# Interface mutations in a nanobody designed against a Citricoccus SIP domain-containing protein

The target was a SIP domain-containing protein from Citricoccus, possibly a single domain of it.

Target sequence: MSGASHFLFVGDHRDVELIARILATLPDTSYGQVFIEVPSDQCIVPIAAPQGMTVHWLLNSPQDAPAAPGDRALQALNAWAVEWMADHLTGHDLPYLMWVGCHGNLGVSERCRDLSAVNGELHLHHPHFH

Starting nanobody (numbered sequentially, not by an antibody scheme): EVQLVESGGGLVQPGGSLRLSCAASGFSIRFSFIAWFRQAPGKEREGVSGIVALFDETYYADSVKGRFTISSDNAKNTVYLQMNSLRPEDTAVYYCARGFLGDDVTLDPDDMDYWGKGTLVTVSS

Folding the sequences together gives this model.
Amino acid sequence: MSGASHFLFVGDHRDVELIARILATLPDTSYGQVFIEVPSDQCIVPIAAPQGMTVHWLLNSPQDAPAAPGDRALQALNAWAVEWMADHLTGHDLPYLMWVGCHGNLGVSERCRDLSAVNGELHLHHPHFH
Amino acid sequence: EVQLVESGGGLVQPGGSLRLSCAASGFSIRFSFIAWFRQAPGKEREGVSGIVALFDETYYADSVKGRFTISSDNAKNTVYLQMNSLRPEDTAVYYCARGFLGDDVTLDPDDMDYWGKGTLVTVSS
């Protein structure tokens, strides 16, 4: 578990179970943020996580300006990167581990590809980016 | 820099054994799906075995079940493939690859984002 202490999880409703499984394996000293996009507040469920992890639910509902699945998650990813990584994306030994689901959202995949291309030592896990 | 370096290939007689190693650097194997693929001359690259170290979950192609065992050593950041009861049809270049940690991992080369350069295994009399 060397190196990583600050975790980011970004997903949609299909990723909830896997994210919960991963969070259950993390040391109690872990900290960071979880962003999960769901189609309604009825999809919000309790998630056990280390005390330093904050879970943020992102509603993609008809009452708001509706967005394509994963678009709220992409906004959260971008905001997080600006807040935590903007001055450090070119560094080494970064404390971040990023797990980004949202399978099928091209914007999410392109953002993950861009982040990885800027810093090849970034610990970013995302399905199907090339 | 992400790297995967395979070693342990060589020439072995049918029925023999080899242990392949995949040494990873630049990331933690614990949070990855690590898989072995192989490619025989003139054939497509095919999945052999995979491991999700975080959950201690292992995957095997039907052709190698019972003969091959995948394992990991997180302290050394290394994945191993123990190959027993080797047959001539096991002859191939063996590649280590990194994939996404997901609920429903598969041994599909299109799901892998980093590849090693391979190590040759030859099973011959």
């Amino acid at each position: 578990m060397s190196g990583a202490s600050h975790f980011l999880f970004v997903g949609d409703h299909r990723d909830v179970e896997l994210i919960a499984r991963i969070l259950a394996t993390l040391p109690d000293t872990s900290y960071g943020q979880v962003f999960i996009e769901v189609p309604s507040d009825q999809c919000i469920v309790p998630i056990a996580a280390p005390q330093g992890m904050t879970v943020h639910w992102l509603l993609n509902s008809p009452q708001d300006a509706p967005a394509a699945p994963g678009d709220r998650a992409l906004q959260a990813l971008n905001a997080w990167a600006v807040e935590w990584m903007a001055d450090h994306l070119t560094g080494h030994d970064l404390p971040y581990l990023m797990w980004v689901g949202c399978h099928g959202n091209l914007g999410v995949s392109e953002r993950c590809r861009d982040l990885s291309a800027v810093n090849g030592e970034l610990h970013l896990h995302h399905p199907h980016f090339h | 820099e992400v790297q995967l370096v395979e070693s342990g290939g060589g020439l072995v007689q049918p029925g023999g054994s080899l242990r392949l190693s995949c040494a990873a650097s630049g990331f933690s194997i614990r949070f990855s799906f690590i898989a072995w693929f192989r490619q025989a001359p003139g054939k497509e690259r095919e999945g052999v075995s995979g491991i999700v170290a975080l959950f201690d979950e292992t995957y095997y192609a039907d052709s190698v079940k019972g003969r091959f065992t995948i394992s990991s050593d997180n302290a050394k950041n290394t994945v191993y493939l123990q190959m027993n009861s080797l047959r001539p049809e096991d002859t191939a270049v063996y590649y280590c690859a990194r994939g996404f940690l997901g609920d429903d991992v598969t041994l599909d080369p299109d799901d892998m984002d980093y590849w090693g350069k391979g190590t040759l295994v030859t099973v011959s009399s």

All structures were computed, and every statement about binding is a prediction drawn from a modelled interface rather than a measurement.

## CDR3 and the target's R14 and D15

Variant 1 introduced G102S and D103R into the binder's CDR3 and was expected to be a stronger binder than the starting design. G102 had only grazed target L18, whereas S102 rested against target P127 and F129. D103 had made marginal contact with target R14 and L18. R103 formed a salt bridge with target D15 and, despite their like charges, lay against target R14 and hydrogen-bonded to its backbone. Binder L101 also gained contact with target L18. Reversing the charge near an acidic residue plausibly helped, although neither mutation was tested alone. Both were carried forward in the running best.

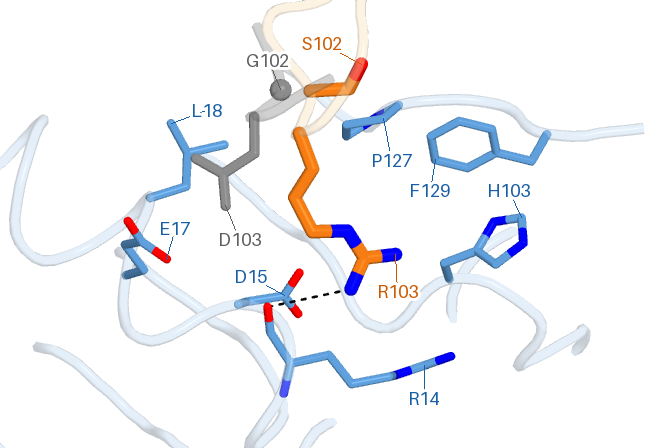
D103R and G102S near target R14, D15, P127 and F129, with old side chains in gray, new ones in orange and target residues in blue. Dashes in these pictures mark polar contacts in a single prediction; only those that persist from model to model count as bonds in the text.

## CDR1, CDR2 and the interface rim

Variant 2 placed F27R and S28P in CDR1, and a much weaker binder was expected. F27 had lacked a stable target contact, while R27 met target H123 and H125 and hydrogen-bonded to the backbone of L124. Position 28 remained marginal. Elsewhere, binder R30 lost its hydrogen bond to target T25, binder F31 left target L97, and binder D113 replaced F100 against target H128. The losses suggest that the mutations disturbed CDR1 at a cost the new contacts could not repay.

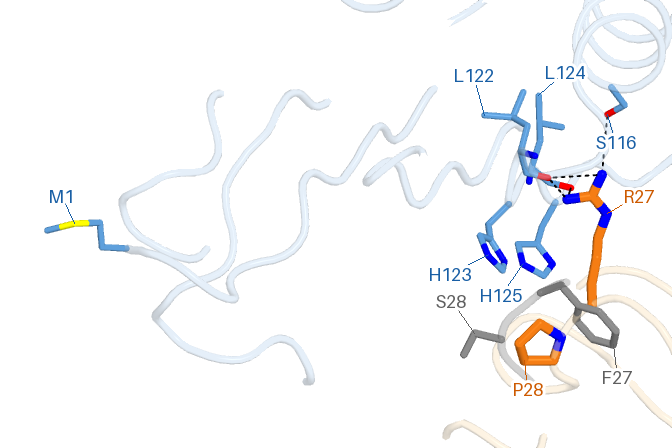
F27R and S28P beside target H123, L124 and H125.

Variant 3, with F55L in CDR2 and S102P in CDR3, was expected to bind far more weakly than the running best. F55 had covered target L18, R21, I22 and T25 on a helix, and S102 had met target P127 and F129. The variant could not be placed reliably, so its contacts were unknown. Leucine offers less surface than phenylalanine and proline restricts the backbone, but their effects were not separated.

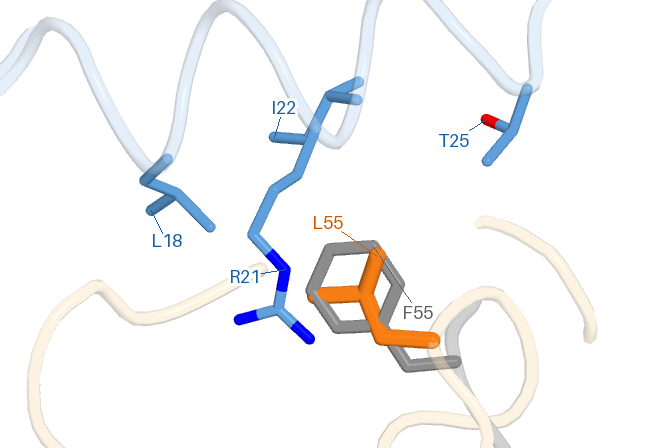
F55L facing target L18, R21, I22 and T25.

Variant 4 combined F27V, S28I, R30M and F55Y, giving a design expected to be a much weaker binder. Positions 27 and 28 had contributed little direct contact, but R30 had hydrogen-bonded to the backbone of target T25, and F55 had lain along the same helix. Methionine lacks arginine's side-chain donors, and tyrosine adds a hydroxyl to a largely nonpolar contact. With no dependable model of the complex, the loss could not be assigned to any one mutation.

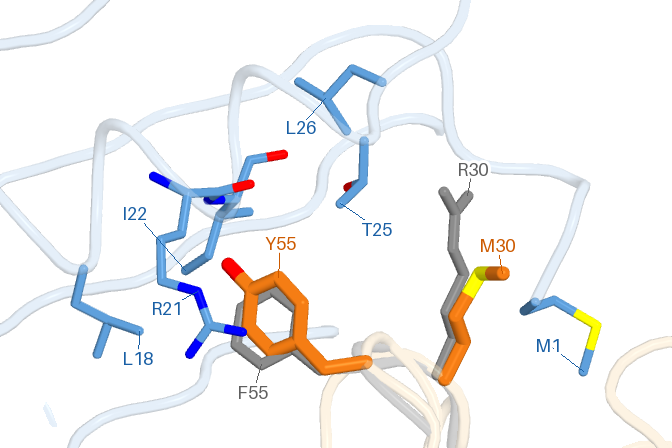
F55Y and R30M, laid onto the earlier design's pose, near target R21, I22 and T25.

For variant 5, carrying G26A in CDR1 and D110G in CDR3, expected binding was about unchanged. G26 had only brushed target H123, as D110 had target H130, and neither replacement held a lasting contact. Binder S102 lost contact with target F129, while binder R103 lost both its packing against target R14 and the close approach of their charges. Both mutated positions appeared peripheral, and the running best was retained.

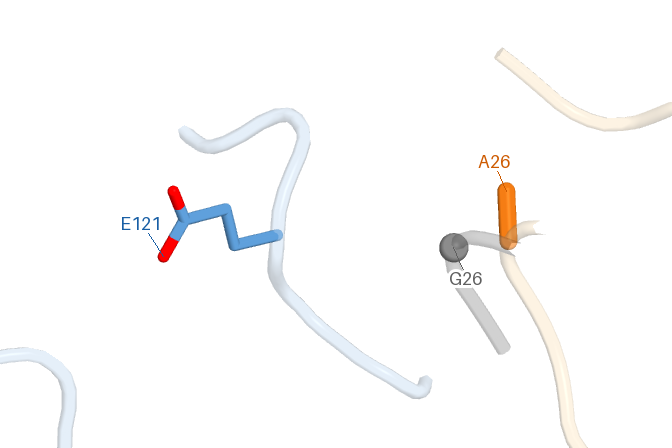
G26A shown with target E121.

Variant 6 carried R30H and D110R and was expected to bind about as well as the running best. H30 gave up the hydrogen bond to target T25, and position 110 still only skimmed target H130 despite its reversed charge. Binder S28 gained contact with target S2, while binder L101 lost contact with target L18. The R30 hydrogen bond thus seemed dispensable here. Neither mutation was kept.

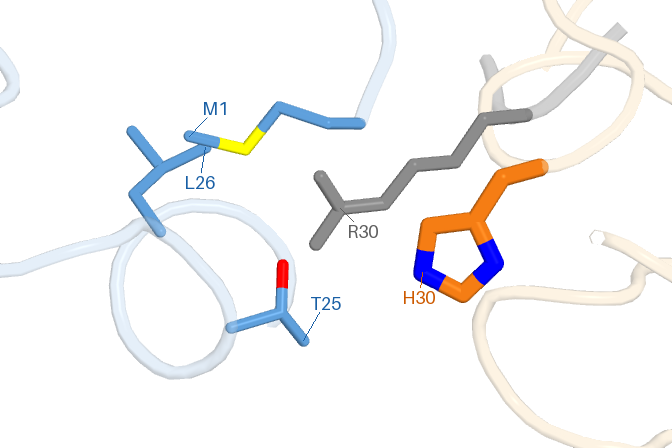
R30H near target M1, T25 and L26.

## CDR3 and the surface around target L18, W99 and H125

Variant 7 paired F100W with L101I in CDR3, with essentially no change in expected binding. Like F100, W100 lay against target H125, H126 and P127, but it traded contact with H128 for a hydrogen bond to the H126 backbone. I101 kept leucine's contact with target L18 and its backbone hydrogen bond to target W99, while losing target I22. Binder R30 and S102 also lost their links to target T25 and F129, respectively. Gains and losses may have cancelled, and the running best stood.

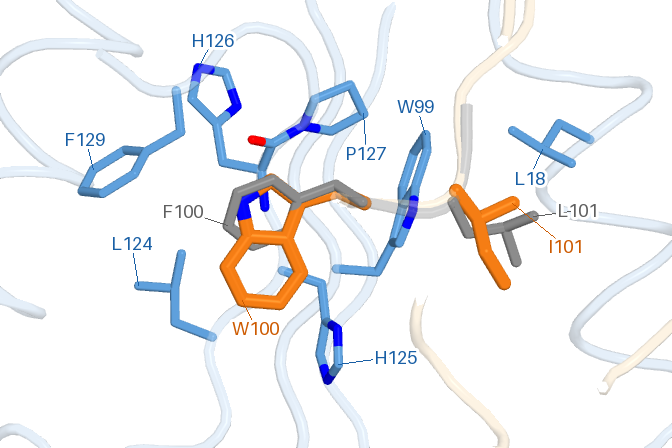
F100W and L101I among target L18, W99, H125, H126 and P127.

L101G and R103G made up variant 8, which was expected to be a far weaker binder. No trustworthy arrangement of the complex emerged. The glycines removed the side chain that had met target L18 and I22 and the one that had paired with target D15. Those losses, perhaps with greater loop flexibility, were a likely cause.

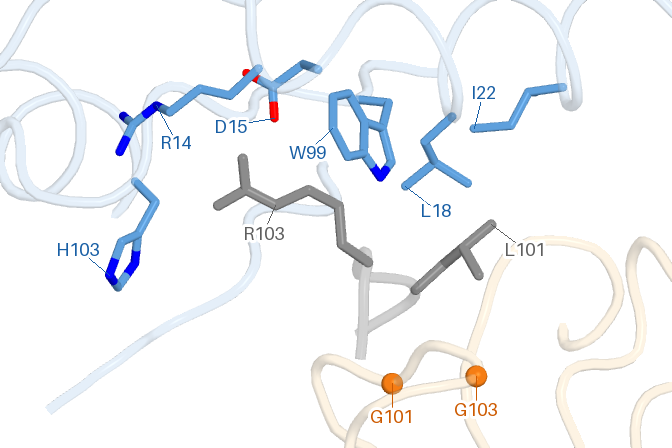
L101G and R103G, laid onto the earlier design's pose, with target R14, D15, L18 and I22.

Variant 9 contained L101I and R103L, and its expected binding was much weaker. Its position on the target was uncertain. Because I101 had been tolerated in variant 7, suspicion fell mainly on R103L. Leucine could reproduce neither the salt bridge with target D15 nor the side-chain hydrogen bond to the backbone of target R14.

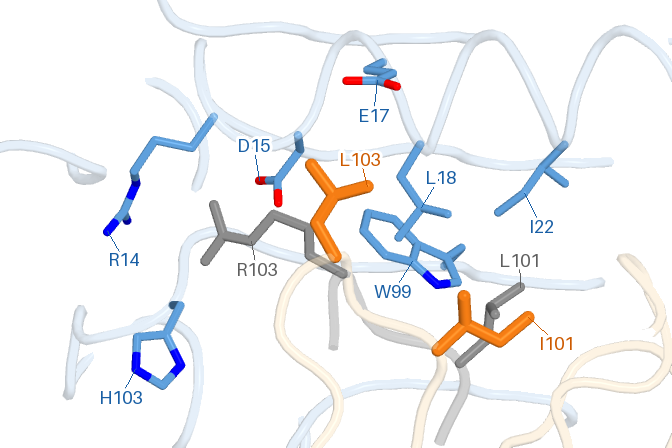
L101I and R103L alongside target R14, D15, L18 and W99.

With F55N and L101F, variant 10 was expected to be a much weaker binder, and it yielded no reliable complex. F55 and L101 had both contacted target L18 and I22. Small, polar asparagine may have covered this hydrophobic patch poorly, or a rigid ring at position 101 may have crowded it.

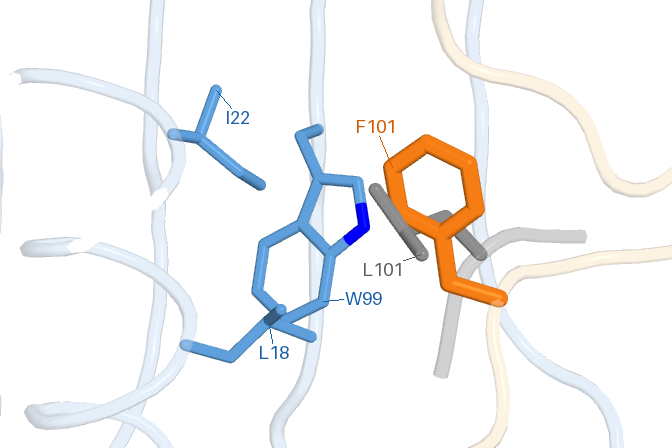
L101F, laid onto the earlier design's pose, beside target L18, I22 and W99.

Variant 11 introduced F55W and R103S and was expected to bind far more weakly. Its new contacts could not be established. Serine lacks the reach and charge with which R103 had engaged target D15, consistent with the other replacements of that arginine. Tryptophan might also have been too bulky for the helical surface that F55 had occupied.

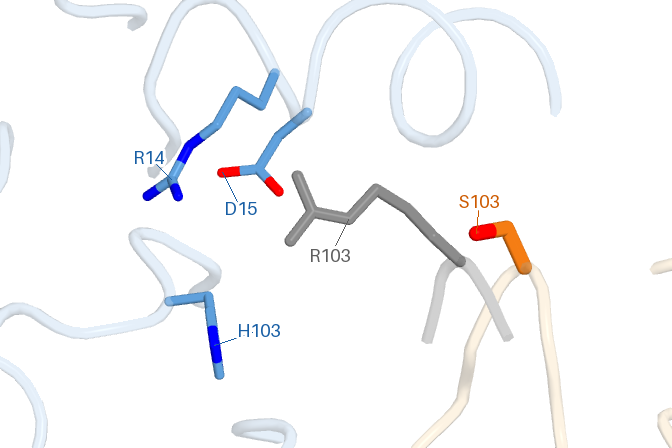
R103S, laid onto the earlier design's pose, near target R14, D15 and H103.

Variant 12 joined F31Q in CDR1 to L101M, and a far weaker binder was expected. F31 had contacted target I22, L26, L97 and H125, with a backbone hydrogen bond to H125, while L101 had met target L18 and I22. No credible binding arrangement was found. Polar glutamine probably suited the mostly hydrophobic site poorly, although the flexible methionine may have contributed.

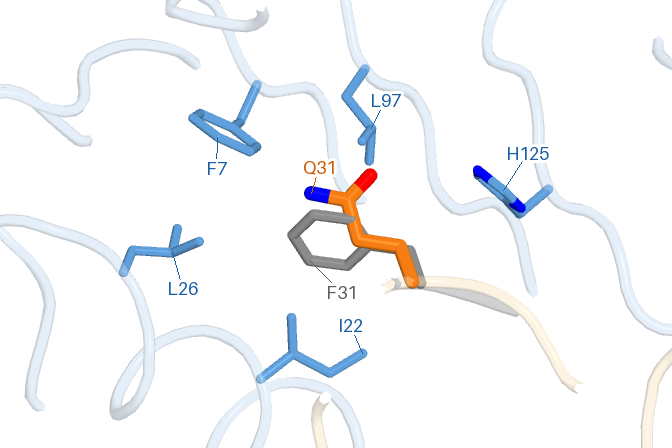
F31Q, laid onto the earlier design's pose, among target F7, I22, L26, L97 and H125.

Variant 13, bearing G26D and F100V, was expected to be a comparable binder to the running best. D26 made no persistent contact, and V100 retained target H125, H126 and P127, losing only H128. Together with variant 7, this suggested that position 100 accepted very different sizes and did not require a ring. Variant 1 remained the running best.

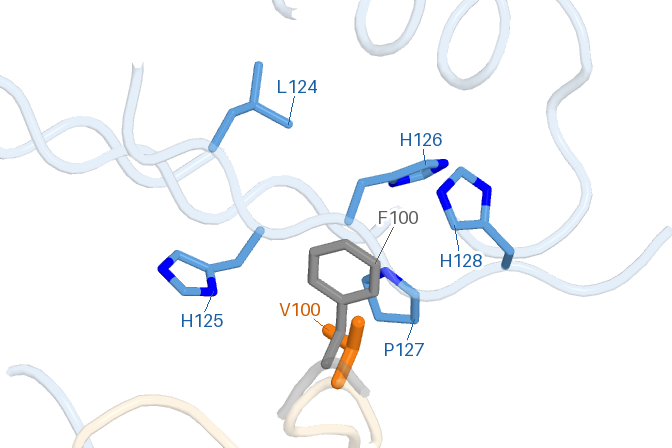
F100V against target residues L124 to H128.

## CDR2 at the target helix and CDR1 near the target's N terminus

Variant 14 combined E57D in CDR2 with L101I and was expected to be a stronger binder. The shorter D57 preserved the salt bridge with target R21. I101 kept target L18 and the backbone hydrogen bond to target W99, but not target I22. These contacts did not explain the gain. L101I had brought no net benefit in variant 7, which hinted at a role for E57D without isolating it. Both mutations entered the running best.

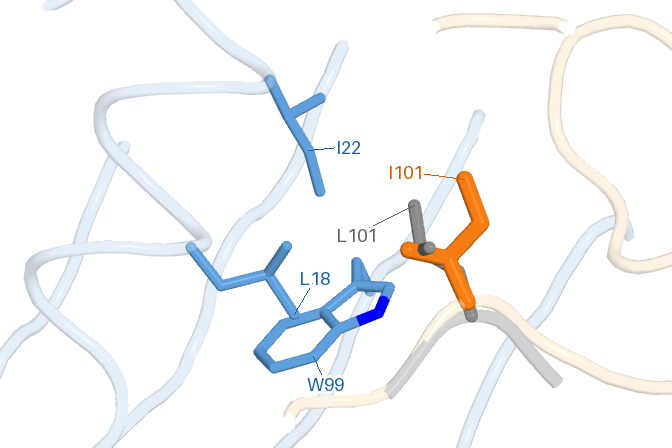
L101I with target L18, I22 and W99.

Variant 15 added S28W, L54I, F55L and D108E, and stronger binding was expected. W28 lightly touched target H123, where serine had held no stable contact. I54 only skimmed target I22, T25 and L26, whereas L54 had sat against I22 and T25. L55 kept target R21 and I22 but lost L18 and T25. Position 108 stayed out of the interface, and binder F31 lost target L26. The sparser contacts did not account for the improvement, but the tolerance of F55L here pointed toward S102P as the likelier problem in variant 3. All four mutations were carried forward.

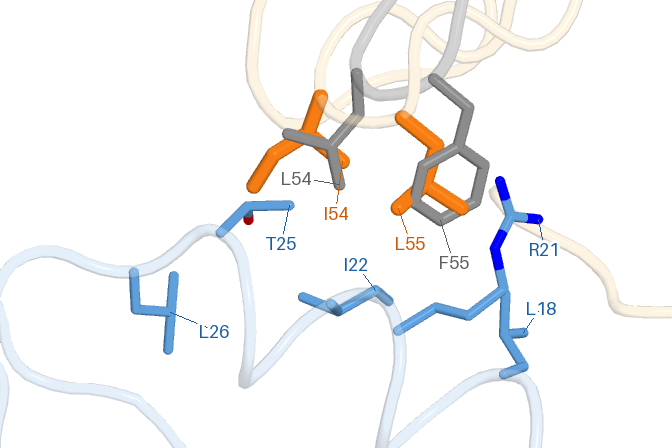
F55L and L54I along target L18, R21, I22, T25 and L26.

F31Y and F100H produced variant 16, which was expected to be a stronger binder. In the running best, F31 had contacted target F7, Y96 and L97 and made a backbone hydrogen bond to H125. Y31 met target A4, F7 and L97 without that bond. H100 kept phenylalanine's contacts with target H125 and P127, added H126, and hydrogen-bonded to H125. Binder W28 also settled against target S2 and G3, hydrogen-bonding to the S2 backbone. A polar ring plausibly suited the target's histidine-rich loop, although credit could not be divided between the mutations. This became the running best.

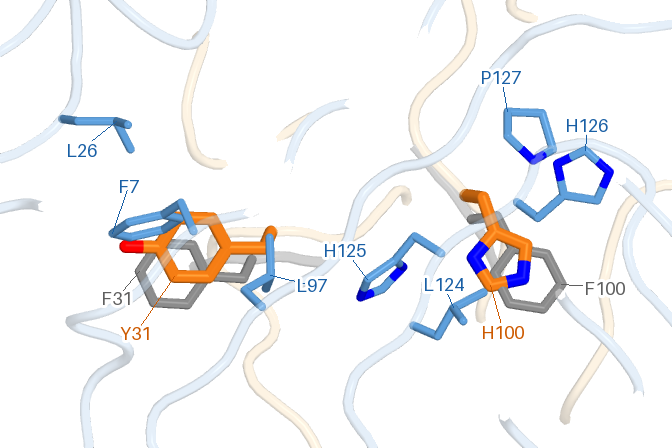
F31Y and F100H with target F7, L97, H125, H126 and P127.

Variant 17 carried Y31F and L55Y and was expected to be a much weaker binder. Y31 had contacted target A4, F7 and L97, and L55 target R21 and I22, but the variant could not be positioned with confidence. Phenylalanine had served at position 31 in earlier running bests, whereas Y55 had also accompanied a large predicted loss in variant 4. L55Y was therefore the likelier cause, and neither mutation was kept.

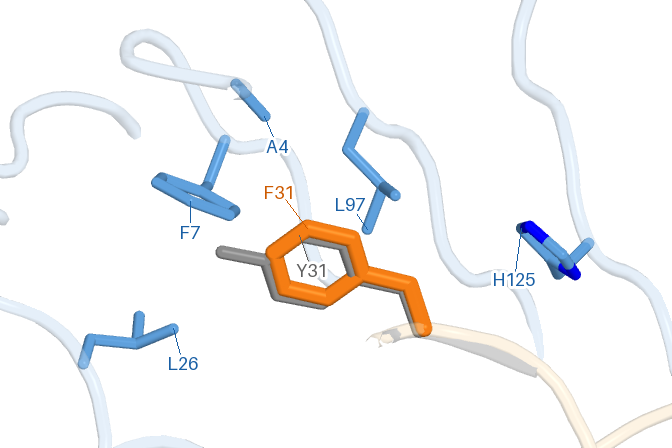
Y31F, laid onto the earlier design's pose, near target A4, F7 and L97.

## The interface as a whole

The overall best was variant 16, which had a confidently modelled interface and was expected to be a far stronger binder than the starting design. It carried S28W, F31Y, L54I, F55L, E57D, F100H, L101I, G102S, D103R and D108E.

Final sequence: EVQLVESGGGLVQPGGSLRLSCAASGFWIRYSFIAWFRQAPGKEREGVSGIVAILDDTYYADSVKGRFTISSDNAKNTVYLQMNSLRPEDTAVYYCARGHISRDVTLEPDDMDYWGKGTLVTVSS

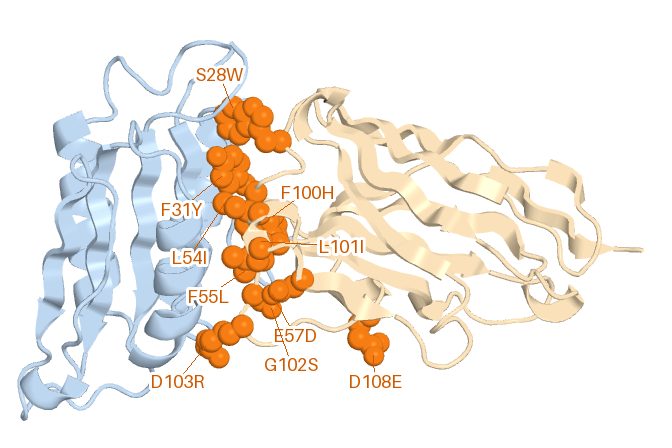
The whole final complex, with the target in pale blue, the binder in pale orange and side chains that differ from the start as orange spheres.

The predictions favored hydrophobic contact with the target helix, flanked by complementary charges. Binder position 101 suited leucine or isoleucine against target L18 and I22, with its backbone bonded to target W99, and position 55 suited phenylalanine or leucine. Arginine at binder position 103 paired with target D15, and an acidic residue at 57 with target R21. In CDR1, the predictions favored an aromatic residue at 31 near target F7 and L97, while W28 in the final model spanned target S2 to A4, P95, L97 and H123. Along the target's H125 to P127, binder position 100 was permissive, with H100 and S102 present in the best design. Binder positions 26, 30 and 110 appeared tolerant.

The predictions disfavored variants that removed R103, put glycine or phenylalanine at 101, placed tyrosine, tryptophan or asparagine at 55, combined Q31 with M101, replaced F27, or introduced proline at 28 or 102. Each of these changes was made together with others, so the individual cautions remain inferences.